Client: The target is a carrier domain-containing protein from Streptomycetaceae: MSTGTQLRQELTDMWQEIFAVPDEEFDSEESLFEAGGTSLQAVQLMTRIEEAYGVQIPLPVVFAEGSVDRLAELVEEGLLASLGELSEEEALRMLQEETERAARDA

The starting antibody Fv is: VH: EVQLVQSGAEVKKPGESLKISCKGSGYTSTKYVIGWVRQMPGKGLEWMGDIFPPASLSYYSEKFKVQVTISADKSISTAYLQWSSLKASDTAMYYCARLDVSEHYYYDYWGQGTLVTVSS VL: DIVMTQTPLSLSVTPGQPASISCRSSQSLHDGSVFRSLHWYLQKPGQSPQLLIYEISKRFEGVPDRFSGSGSGTDFTLKISRVEAEDVGVYYCMQLQQSPFTFGQGTKVEIK

Consultant: All structures and outcomes here are computed, not measured, with each substitution's effect inferred from how a prediction rates the interface.

Client: Numbering each chain sequentially, with H: for heavy and L: for light, what does H:L57E do?

Consultant: Predicted binding is stronger, and this mutant becomes the parent sequence. Leucine in CDR-H2 rests against target S39 and L59, whereas glutamate hydrogen-bonds to S39 and touches target F63. A polar partner for the serine hydroxyl may help, though other contacts shift too: H:S102 meets target E65, L:S33 hydrogen-bonds to target Q56, and H:V33 leaves target P60.

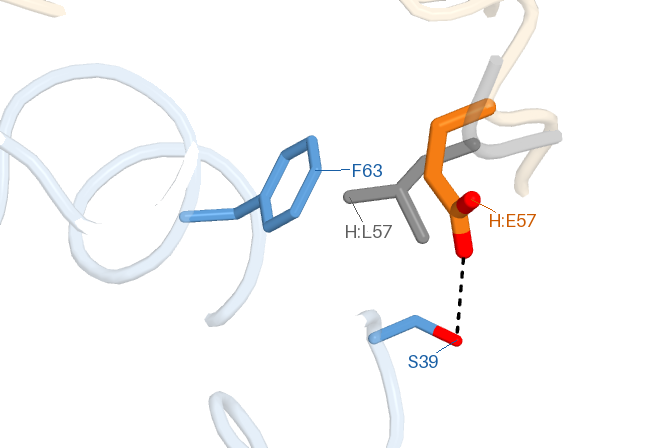
H:L57E near target S39 and F63, with the old binder laid onto the new pose, the old side chain gray, the new one orange and target residues blue. These views use one predicted model apiece and draw its polar contacts as dashes; only those that persist from model to model count as bonds in the text.

Client: What about L:D31S, L:V34Y and L:F35W together in CDR-L1?

Consultant: The modelled interface deteriorates sharply. In the parent sequence, L:D31 grazes target Q56, L:V34 pairs backbones with Q56 and nestles against target I57 and L74, and L:F35 covers target P58 and V61. Larger rings may crowd this patch, but the mutant cannot be placed reliably, so that is an inference.

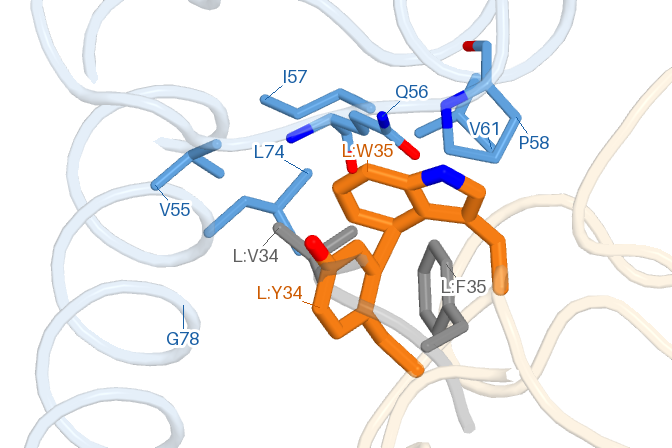
L:V34Y and L:F35W, laid onto the earlier pose near target Q56, I57, P58, V61 and L74.

Client: And L:F101Y in CDR-L3?

Consultant: The modelled interface improves, so the substitution is kept. Tyrosine adds a hydroxyl, yet neither ring contacts the target consistently, and L:S33 loses its hydrogen bond to target Q56. The contacts don't explain the gain.

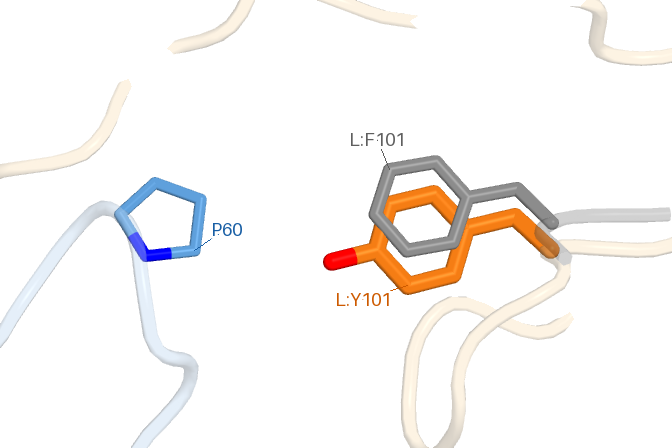
L:F101Y with target P60.

Client: How does L:Q98E, in the same loop, fare?

Consultant: Predicted binding is essentially unchanged, and the parent sequence stays. Neither the amide nor the carboxylate engages the target steadily, which may be why the added charge matters little.

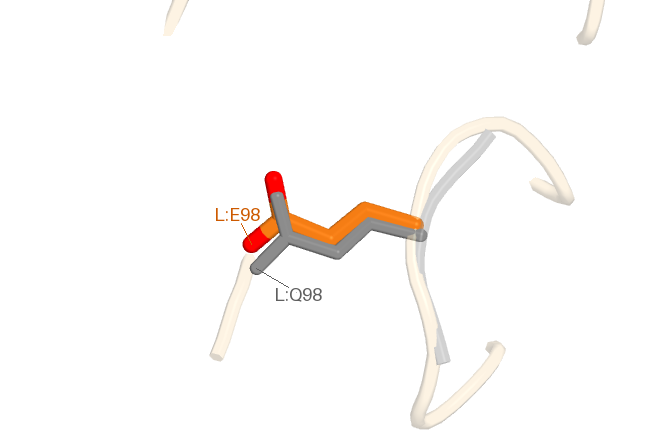
L:Q98E, with no target residue close enough to draw.

Client: What happens with L:S33G in CDR-L1?

Consultant: It weakens predicted binding. Serine only brushes target Q56, and glycine makes similarly faint contact with target Q56, G78 and A81. Glycine's flexibility might loosen the loop that pairs with the target backbone.

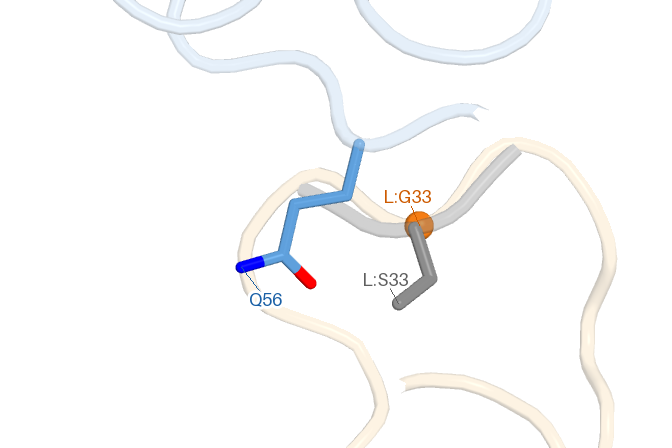
L:S33G beside target Q56.

Client: And next door, L:V34I?

Consultant: The modelled interface deteriorates. Isoleucine still touches target I57 and L74 and reaches P58, but valine's backbone hydrogen bond to target Q56 disappears. The extra carbon may push the backbones out of alignment, a cost that added hydrophobic contact apparently cannot repay.

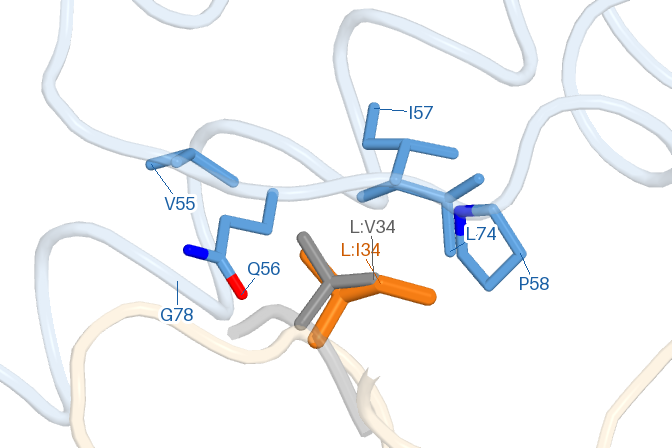
L:V34I among target Q56, I57, P58 and L74.

Client: What comes of combining H:F52W, H:S102M and L:Y101F?

Consultant: Predicted binding is far weaker, with no dependable placement on the target. In the parent sequence, H:F52 sits against hydrophobic target F33, F63 and A64, while H:S102 in CDR-H3 hydrogen-bonds to target E65 and, through its backbone, R70. Tryptophan may be too bulky, methionine lacks serine's hydroxyl, and L:Y101F undoes an earlier gain. Their effects cannot be separated.

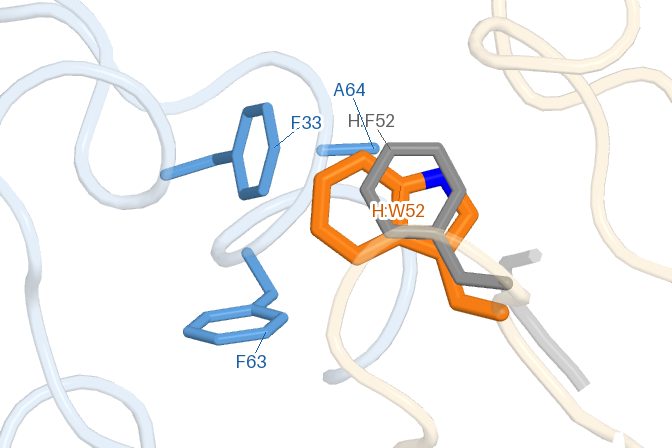
H:F52W with target F33, F63 and A64.

Client: Suppose L:V34Y and L:F35W come with L:Y101F?

Consultant: The modelled interface deteriorates severely, and the mutant's position is again uncertain. L:Y101 has no stable contact to lose, whereas L:V34 and L:F35 normally fit against target Q56, I57, P58, V61 and L74. Both mutants carrying this enlarged pair fare badly, suggesting crowding, although neither isolates the pair.

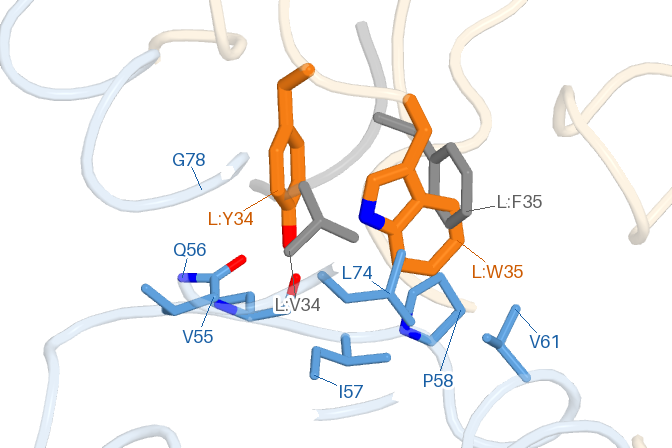
L:V34Y and L:F35W, superposed on the earlier pose beside target Q56, I57, P58, V61 and L74.

Client: What about H:V33W, H:E57M and H:V101F, across the heavy-chain loops?

Consultant: Together they strengthen predicted binding and are carried forward. Where H:V33 has no lasting contact, tryptophan lies against target P60 and F63 and hydrogen-bonds to the P60 backbone, an arrangement suited to its broad ring and NH group. H:M57 trades the hydrogen bond to target S39 for packing against S39 and F63. H:F101 extends valine's contact with target V61 to A64 and E65, and H:Y105 gains target P60. No single substitution can take the credit.

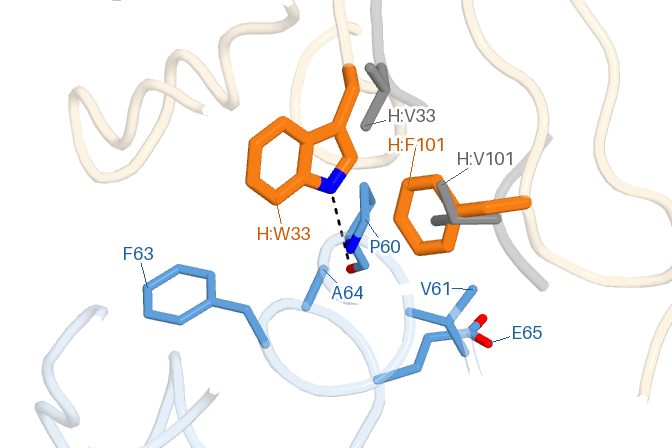
H:V101F and H:V33W near target P60, V61, F63, A64 and E65.

Client: And H:W33V with H:S102T?

Consultant: Predicted binding is weaker. Valine still touches target P60 but loses the hydrogen bond and the contact with target F63. H:T102 only skims target E65, without serine's backbone bond to target R70. Either loss could be responsible.

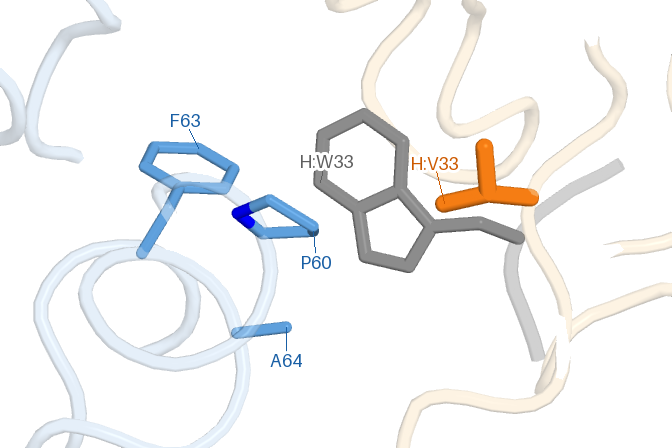
H:W33V with target P60, F63 and A64.

Client: How do H:F101V and L:Q97Y fare?

Consultant: They improve the modelled interface, giving a new parent sequence. H:V101 contacts target P60 and V61, where phenylalanine spans V61, A64 and E65. In CDR-L3, L:Y97 only grazes target Q56, as glutamine does. The smaller valine may fit better alongside H:W33, but the tyrosine could also contribute.

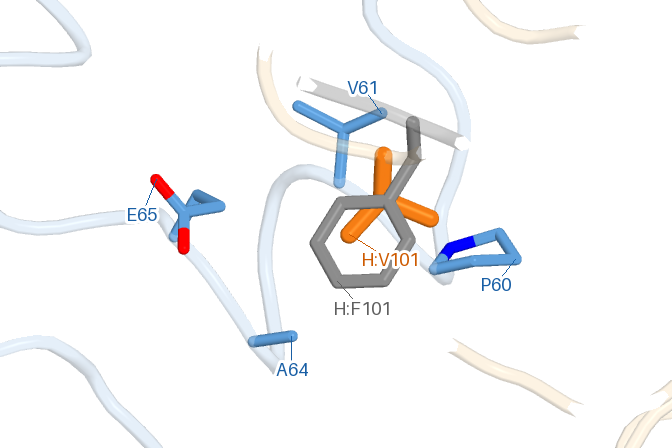
H:F101V near target P60, V61, A64 and E65.

Client: What follows from H:S102Q, L:G32W and L:F35V?

Consultant: Weaker predicted binding. H:Q102 preserves serine's contacts with target E65 and R70, and L:W32 keeps glycine's backbone bond to target Q56 while also leaning against it. L:V35, however, gives up the ring's contacts with target P58 and V61, the likeliest cause, though not an isolated one.

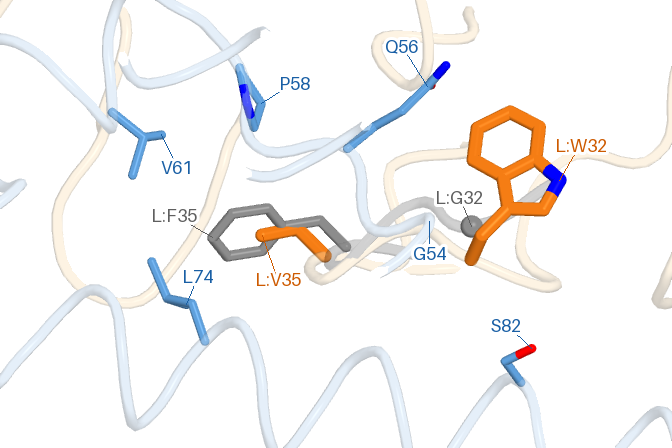
L:G32W and L:F35V with target Q56, P58, V61 and nearby residues.

Client: And H:F52L with H:P54Y in CDR-H2?

Consultant: With this pair, the modelled interface deteriorates. H:L52 retains target F33 and F63 but loses A64, while H:Y54 touches target F33 just as proline does. Losing either phenylalanine's flat surface or proline's rigidity could account for it.

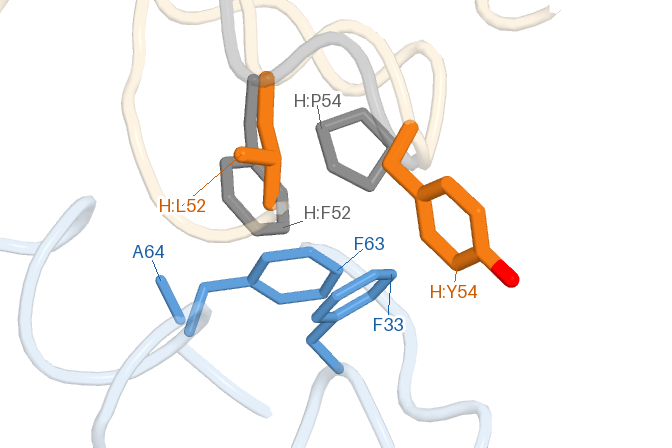
H:F52L and H:P54Y beside target F33, F63 and A64.

Client: What does L:F35D do alone?

Consultant: Predicted binding becomes much weaker. Contact with target P58 and V61 vanishes, as does the backbone bond between neighbouring L:V34 and target Q56. A short, charged side chain is poorly suited to this nonpolar patch, and the phenylalanine probably also helps position the loop.

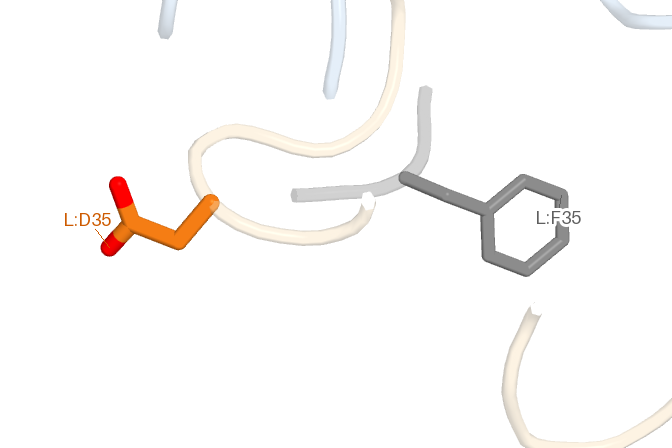
L:F35D, with the old binder laid onto the new pose and no target residue close enough to draw.

Client: What about H:Y106T with L:H30S?

Consultant: The modelled interface deteriorates greatly. L:S30 loses histidine's contact with target E85. Neither H:Y106 nor H:T106 holds a steady target contact, yet the surrounding CDR-H3 contacts shift: H:S102 loses its bond to target R70, H:Y105 leaves target P58 and bonds to R70, and H:L99 meets target P60. L:V34 also picks up target V55. H:Y106 may support its loop's shape, but either substitution could drive the decline.

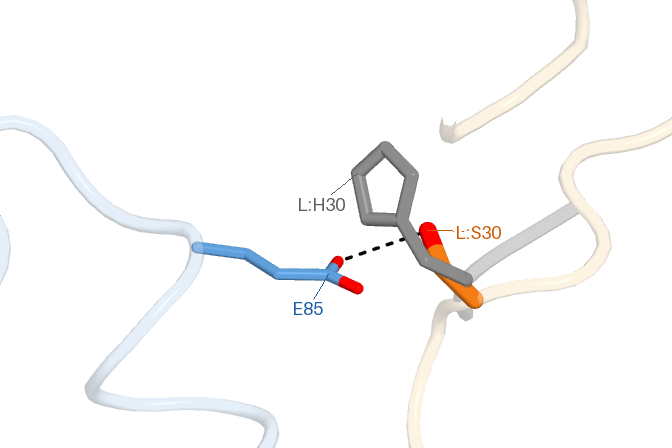
L:H30S with target E85.

Client: Which sequence comes out best overall?

Consultant: The one carrying H:V33W, H:L57M, L:Q97Y and L:F101Y, with far stronger predicted binding than the start and a confidently modelled interface: VH: EVQLVQSGAEVKKPGESLKISCKGSGYTSTKYWIGWVRQMPGKGLEWMGDIFPPASMSYYSEKFKVQVTISADKSISTAYLQWSSLKASDTAMYYCARLDVSEHYYYDYWGQGTLVTVSS VL: DIVMTQTPLSLSVTPGQPASISCRSSQSLHDGSVFRSLHWYLQKPGQSPQLLIYEISKRFEGVPDRFSGSGSGTDFTLKISRVEAEDVGVYYCMQLYQSPYTFGQGTKVEIK

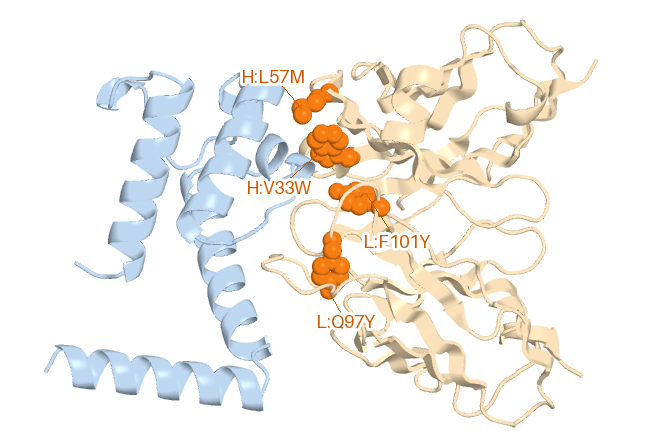
The final complex, with the target pale blue, the binder pale orange and side chains that differ from the start as orange spheres.

Client: So what does this target want from a binder?

Consultant: The predictions favor closely fitted hydrophobic cover for target F33, P58, P60, V61 and F63. Aromatic H:W33, H:F52, H:Y105 and L:F35 supply much of it, supported by compact H:P54 and H:V101 and flexible H:M57. Among those rings, only L:F35 has evidence from a single substitution.

Polar contacts complete the modelled site. L:G32 and L:V34 pair with the backbone of target Q56, H:S102 bonds through its backbone to target R70, H:K31 forms a salt bridge with target E65, and L:H30 meets target E85. The predictions also prefer L:S33 to glycine and L:Y101 to phenylalanine.

They disfavor enlarging L:V34 or replacing L:F35 with something short or charged. Less certainly, because those substitutions come in combinations, they argue against replacing H:W33, H:F52, H:P54, H:Y106 or L:H30.